# Side-chain changes in a minibinder for ZipA

Target, bacterial cell division protein ZipA: MSTPINVSVDICSGANSEISNKGTLVLLCGKMGAGKSTLARELAKGERCVLISEDEWLSTLYPNEIKDFDAYIHYAARLKPLLKRHIEALLQAGLTVVMDFPANTLNQRRWLLGLSLDTGAAHRLIYLKHSDELCLSRLALRRQAEPERAQFDTEAVYWHVSSFFQAPTEEEGLNIEILESSDC

Starting binder, 64 residues: QEDYASDYDDEIRRFIDSQRREGNDVDRLGYLMAVQGDDFMFRLYRNTEDPALRELFRRVLREL

The predicted pose of the binder on its target:
Amino acid sequence: MSTPINVSVDICSGANSEISNKGTLVLLCGKMGAGKSTLARELAKGERCVLISEDEWLSTLYPNEIKDFDAYIHYAARLKPLLKRHIEALLQAGLTVVMDFPANTLNQRRWLLGLSLDTGAAHRLIYLKHSDELCLSRLALRRQAEPERAQFDTEAVYWHVSSFFQAPTEEEGLNIEILESSDC
Amino acid sequence: QEDYASDYDDEIRRFIDSQRREGNDVDRLGYLMAVQGDDFMFRLYRNTEDPALRELFRRVLREL
């Protein structure tokens, strides 16, 4: 489990990239506690890979501006068109672009998939489909390690937030790769 | 194509506004955590200078 992701990216780039000459867009989805950002950072360590994180860009560009959800909508609307053009150029140059962006709803995935479709680049949706038990155990460890956020990492929050999660389906036209926590 | 992504931001805003008008703060914050991520929502809570928003977070988290 711990190492297969970098190998997968490198192997595929050698075979299929030579034919298409376009890059690959990588999206991630999964429930709270599934480890999406950790996996995104690991994937981005590969050759010719770029990590783009919405939260990192917004927090760096607007450190004192995003203090409510209305401000988020305002600045995200300004940022996304520029990021779209930048990401499309990276894909056209043959790079793998790992998206650390929310992709937990149909509409979020549609926006991200559009980046691949508009360039002709390949895409991968990595669905971290871990058991609720594993996600909860990871949240329990984070709750202990980060006491300032412990109220956000409770089981009650997990179940409530999970009720809004929209699992990806084949009807979305995504190339879905499922990752599960079990060794079995 | 240039604007199809903006429709989902409007959809999210309409959901949030409808829940605010109905006084359903538990669903409003749960939805935001699911859609935008718990890391983002925690940072928003920590960094907000709006006392009403901070108290809203505290109240909802206690209710859960």

The site on the target was mostly helical. Binder helix 1 lay along target I73, K80 and W111, while helix 2 reached target F69, Y72, H160 and F164. Helices 3 and 4 gathered around target F152, and binder D38 and D39 formed salt bridges with target R142 and R149.

All structures and effects on binding described here came from computer prediction, not from experiment. Each variant was made from, and compared with, the best design so far, called the template. Mutations always refer to the binder.

## The faces around target F69, F152 and F164

I12F+Y45L lowered predicted affinity. Binder I12, in helix 1, had rested on target F69, whereas the larger phenylalanine met target I73. In helix 3, the new leucine still touched target F152, but binder F57 no longer did. Either mutation could have been responsible.

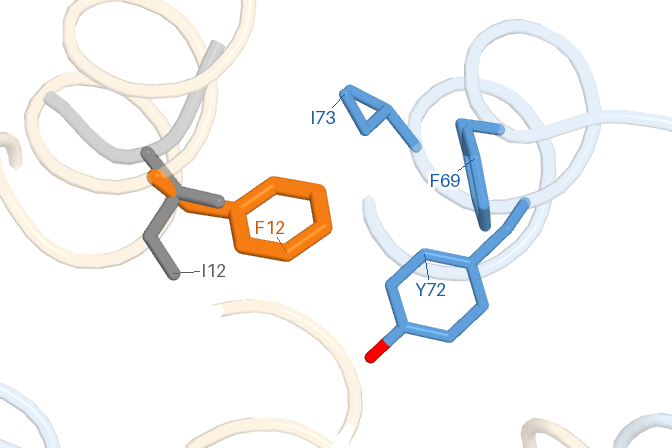
I12F near target F69, Y72 and I73, with the old side chain in gray, the new one in orange and target residues in blue. Here and below, any dashes link polar atoms that lie close in one sampled model; the text counts only contacts that most of the models share.

F42L was expected to be a much weaker binder. The helix 3 phenylalanine had spanned target E148, R149 and F152, but leucine reached only F152, and the salt bridge from binder D39 to target R142 disappeared. A broad, flat ring probably covered this surface better than a shorter, branched chain.

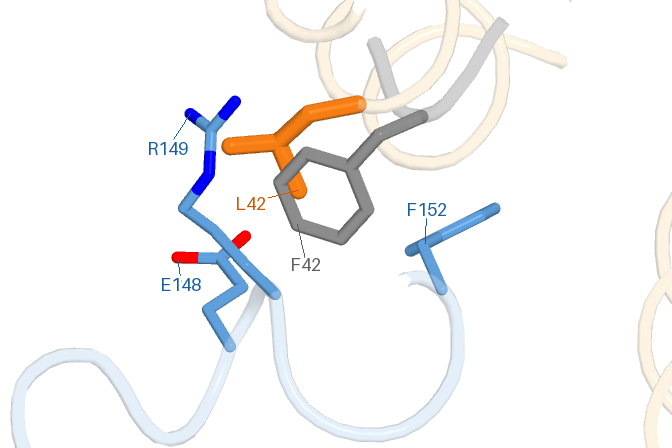
F42L with target E148, R149 and F152.

With L32S+A34G, predicted affinity fell sharply, and the binder could not be placed reliably. Both residues lay in helix 2, where L32 had covered target F69, and A34 had touched target V161 and F164 and made a backbone hydrogen bond to target N104. The pair removed nonpolar surface, and glycine may also have loosened the helix.

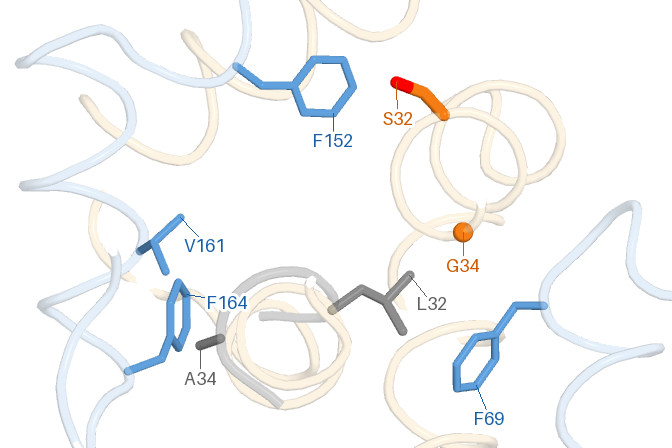
L32S+A34G, overlaid on the template's pose, with target F69, F152, V161 and F164.

D27G gave a weaker predicted binder. The helix 2 aspartate had leaned on target F164, while glycine only grazed that ring and target H160. This position appeared to benefit from a side chain that could reach the aromatic surface.

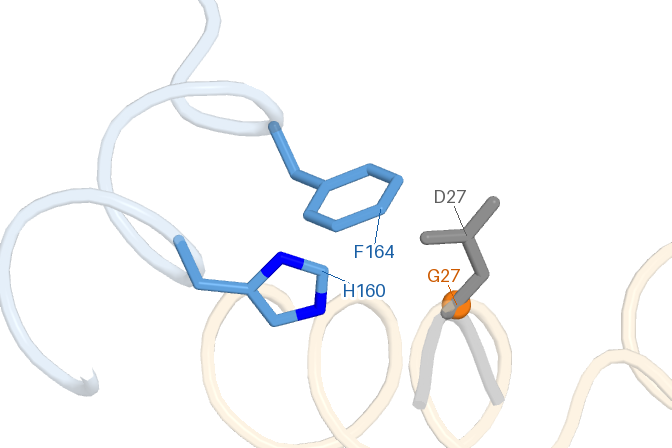
D27G beside target H160 and F164.

E11K+F42R caused a large fall in predicted affinity and left no dependable model of the complex. In helix 1, binder E11 had hydrogen-bonded to target N107, and F42 had supplied the ring beside target R149 and F152. Both mutations added positive charge, but this variant alone could not separate their effects.

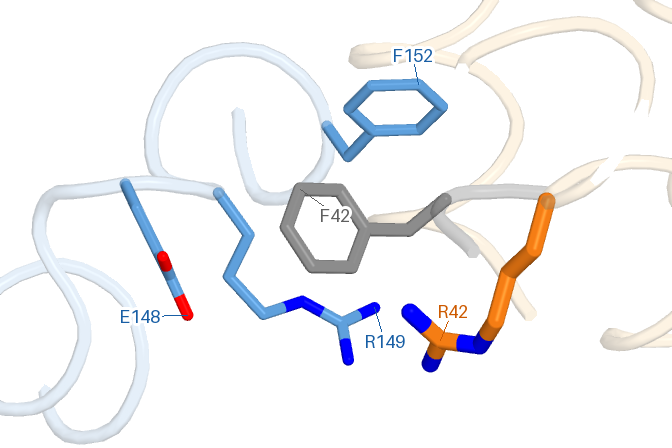
F42R, overlaid on the template's pose, with target E148, R149 and F152.

## Helix 1 beside target W111

A5F+M41I left predicted affinity about the same. Alanine 5 had touched target W111, and phenylalanine added target K80. In helix 3, methionine had scarcely met target F152, whereas isoleucine lay against target F69. Binder Y8 lost target W111 and binder F57 lost target F152, so gains and losses may have cancelled. The template was kept.

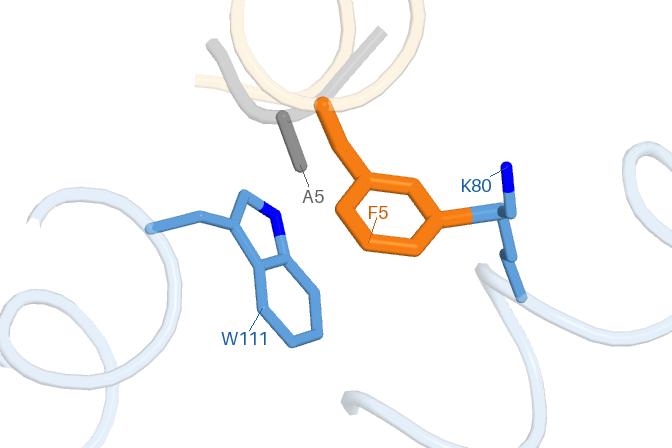
A5F with target K80 and W111.

Y8W also made little predicted difference and was not adopted. Tyrosine had contacted target K80, Q108 and W111, and tryptophan kept the first two while exchanging W111 for N107. Either aromatic ring seemed to suit this spot.

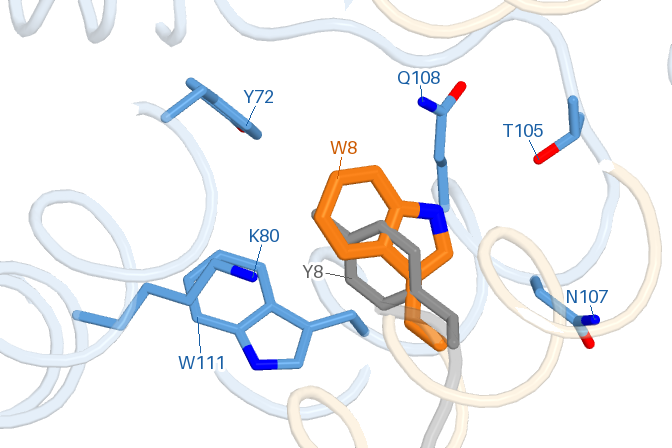
Y8W among target residues including K80, N107, Q108 and W111.

## Helices 2 and 3 across the site

G30F+Q36Y was expected to bind more weakly. In helix 2, phenylalanine replaced a glancing glycine and pressed on target V157, H160, V161 and F164. Tyrosine 36 touched target F69 and Y72 but lacked the glutamine's hydrogen bond to Y72. Binder V26 also lost its packing and backbone hydrogen bond with target H160, suggesting that the added bulk displaced an existing fit.

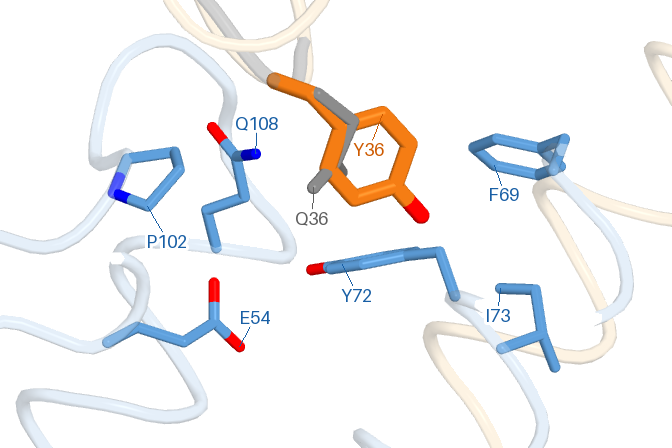
Q36Y with nearby target residues including F69, Y72 and I73.

F42R alone lowered predicted affinity. Arginine still lay against target R149 and F152, but brought positive charge close to target R142 and R149. Like leucine, it lost target E148 and the salt bridge between binder D39 and target R142, which pointed to a shared need for phenylalanine's shape. The fall was smaller than with E11K+F42R, implying that E11K had contributed there.

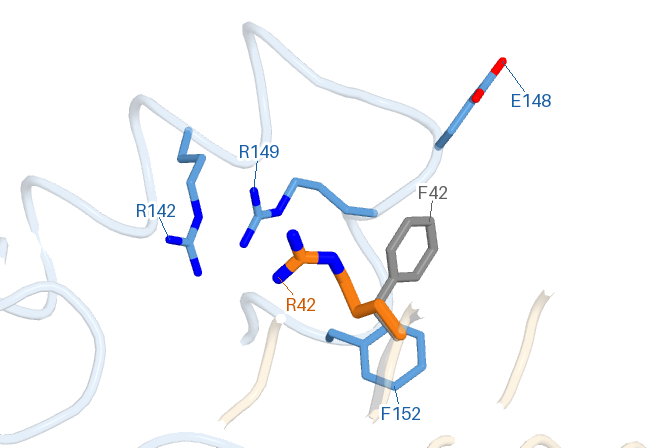
F42R with target R142, E148, R149 and F152.

Predicted affinity fell with D27A+D38P, and the binder shifted on the target. Alanine 27, like glycine, failed to keep the packing on target F164. In helix 3, proline retained target M32 and added target F152 and V157. It removed the aspartate's like-charge approach to target D153, but also its salt bridges to target R142 and R149. The losses at either position may have outweighed the new nonpolar contacts.

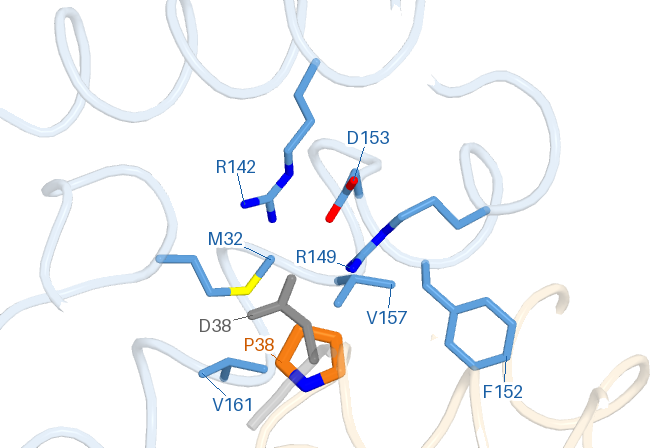
D38P among target residues including M32, R142, R149, F152 and V157.

N47Y was expected to be a far weaker binder. This helix 3 residue only brushed target K67, whether asparagine or tyrosine, so its own contacts did not explain the result. The binder as a whole moved, and its Y8 left target Q108 and W111 for I73.

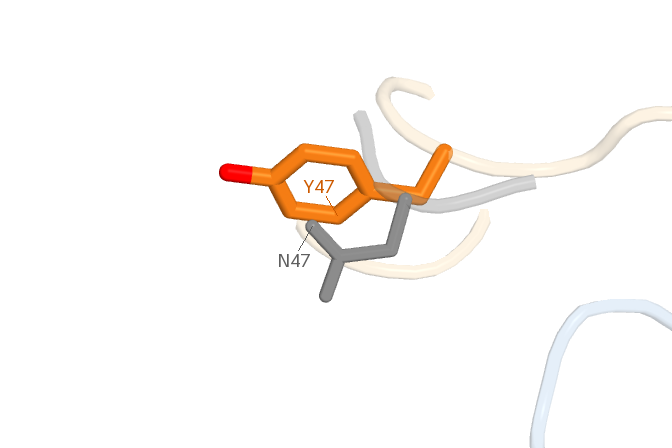
N47Y, with no target residue near enough to be drawn.

Q36V raised predicted affinity and became the new template. Valine gave up the glutamine's hydrogen bond to target Y72 but still packed against the ring. Binder L29 and F57 gained contact with target F69, while binder A34 lost its links to target N104 and F164. A compact nonpolar side chain may have let the helices settle around F69, which the bulky tyrosine tried earlier might not have allowed.

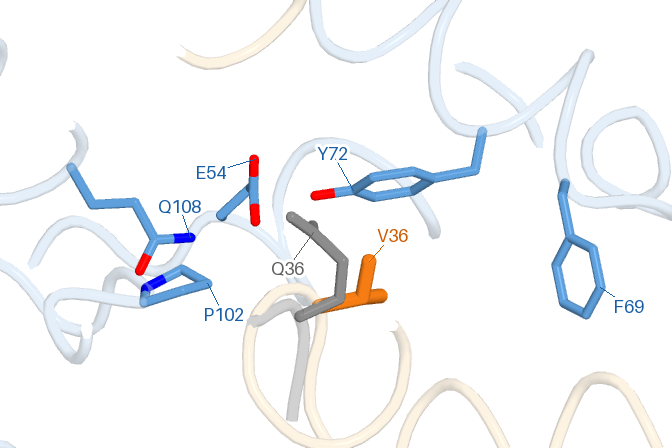
Q36V with nearby target residues including F69, Y72 and Q108.

## The N-terminal end of helix 1

Y4D left predicted binding essentially unchanged. In the Q36V template, Y4 no longer touched the target consistently, and neither did aspartate, which probably explained why so different a residue was tolerated. It was not carried forward.

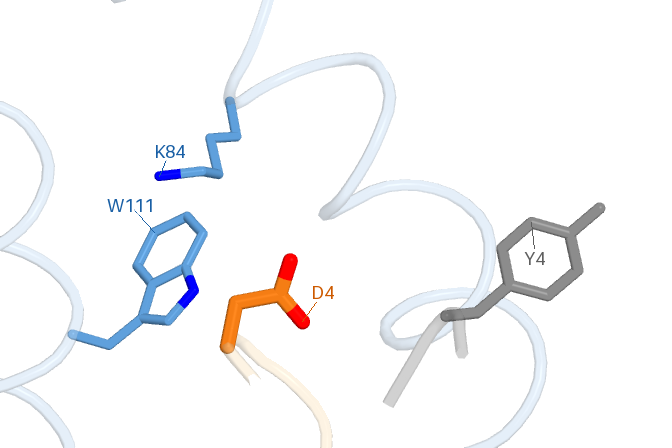
Y4D near target K84 and W111, with the template binder overlaid on the variant's pose.

A5D+S6D was expected to bind about as well as the template, which stayed in place. Neither original residue had a lasting target contact. D5 made none either, while D6 formed a salt bridge with target R110. Such a pair at the edge of an interface may gain little because water competes for both charges.

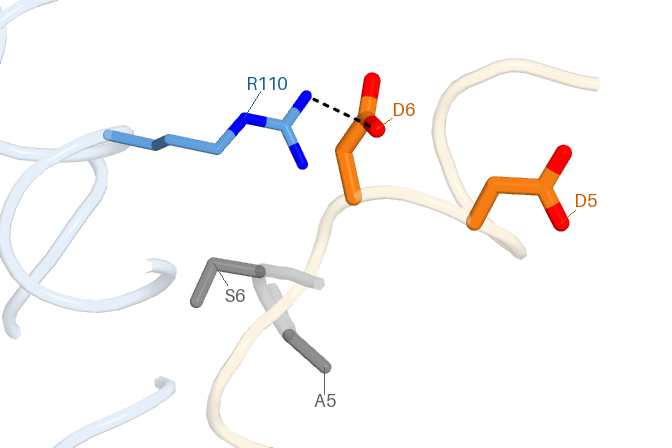
A5D+S6D near target R110, with the template binder overlaid on the variant's pose.

## Helices 4, 1 and 2 against the target's nonpolar residues

With L61Q, predicted affinity dropped steeply. The helix 4 leucine had packed against target Q151 and F152, and glutamine retained only Q151. The contacts of binder D27 with target F164 and binder D39 with target R142 were lost too. A polar amide was probably a poor substitute in the hydrophobic cluster around target F152.

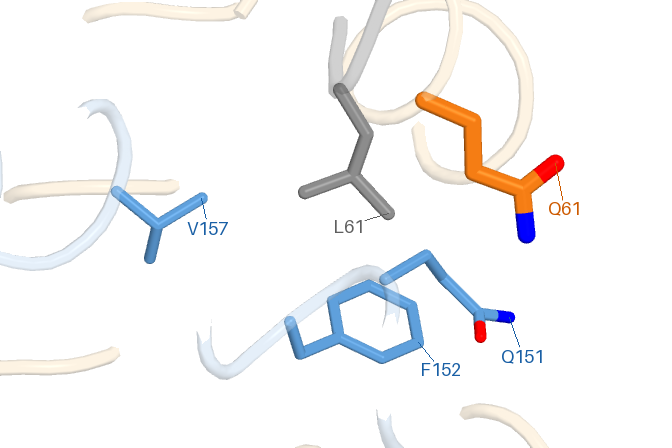
L61Q with target Q151, F152 and V157.

R13I had no clear effect on predicted affinity and was set aside. Both arginine and isoleucine rested on target I73 from helix 1, suggesting that this contact relied on carbon surface more than on charge.

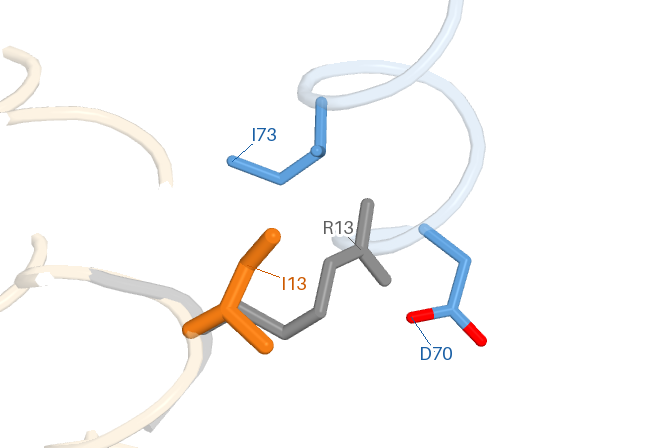
R13I beside target D70 and I73.

D27R+R28L was expected to be a stronger binder and replaced the template. Arginine 27 kept the contact with target F164 that glycine and alanine had lacked, so a negative charge was evidently not required. Next to it in helix 2, leucine packed on target F69, which R28 had hardly reached. Better cover of F69 was a plausible cause, although neither mutation was tested alone.

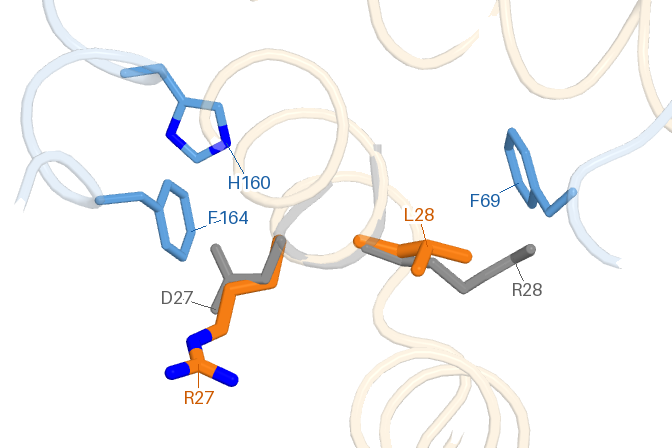
D27R+R28L with target F69, H160 and F164.

## What the target wants from a binder

The best design carried D27R+R28L+Q36V. It was predicted to bind far more strongly than the starting design, with a confidently modelled interface.

Final binder: QEDYASDYDDEIRRFIDSQRREGNDVRLLGYLMAVVGDDFMFRLYRNTEDPALRELFRRVLREL

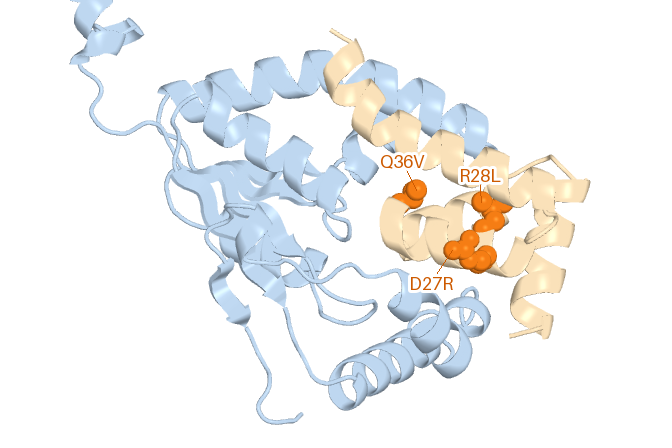
The whole final complex, with the target in pale blue, the binder in pale orange and the side chains that differ from the start as orange spheres.

The predictions favored nonpolar cover for two target rings. Target F152 was surrounded by binder M33, F42, Y45, F57 and L61, where single mutations supported phenylalanine at 42 and leucine at 61. Target F69 was covered by binder residues including L28, L32, M41 and F57, with a compact valine at 36 against target Y72.

Around this core, the favored design kept acidic D38 and D39 facing target R142 and R149, E11 bonded to target N107, and an aromatic ring at binder position 8. Position 27 did best with a side chain that reached target F164. Binder positions 4 to 6 and 13 tolerated the changes tried without clear benefit.

The predictions argued against leucine or arginine at 42, a polar residue at 61, glycine at 27 and tyrosine at 47. They also disfavored shrinking residues 32 and 34 together or placing large rings at both 30 and 36, where extra contact did not mean a better fit.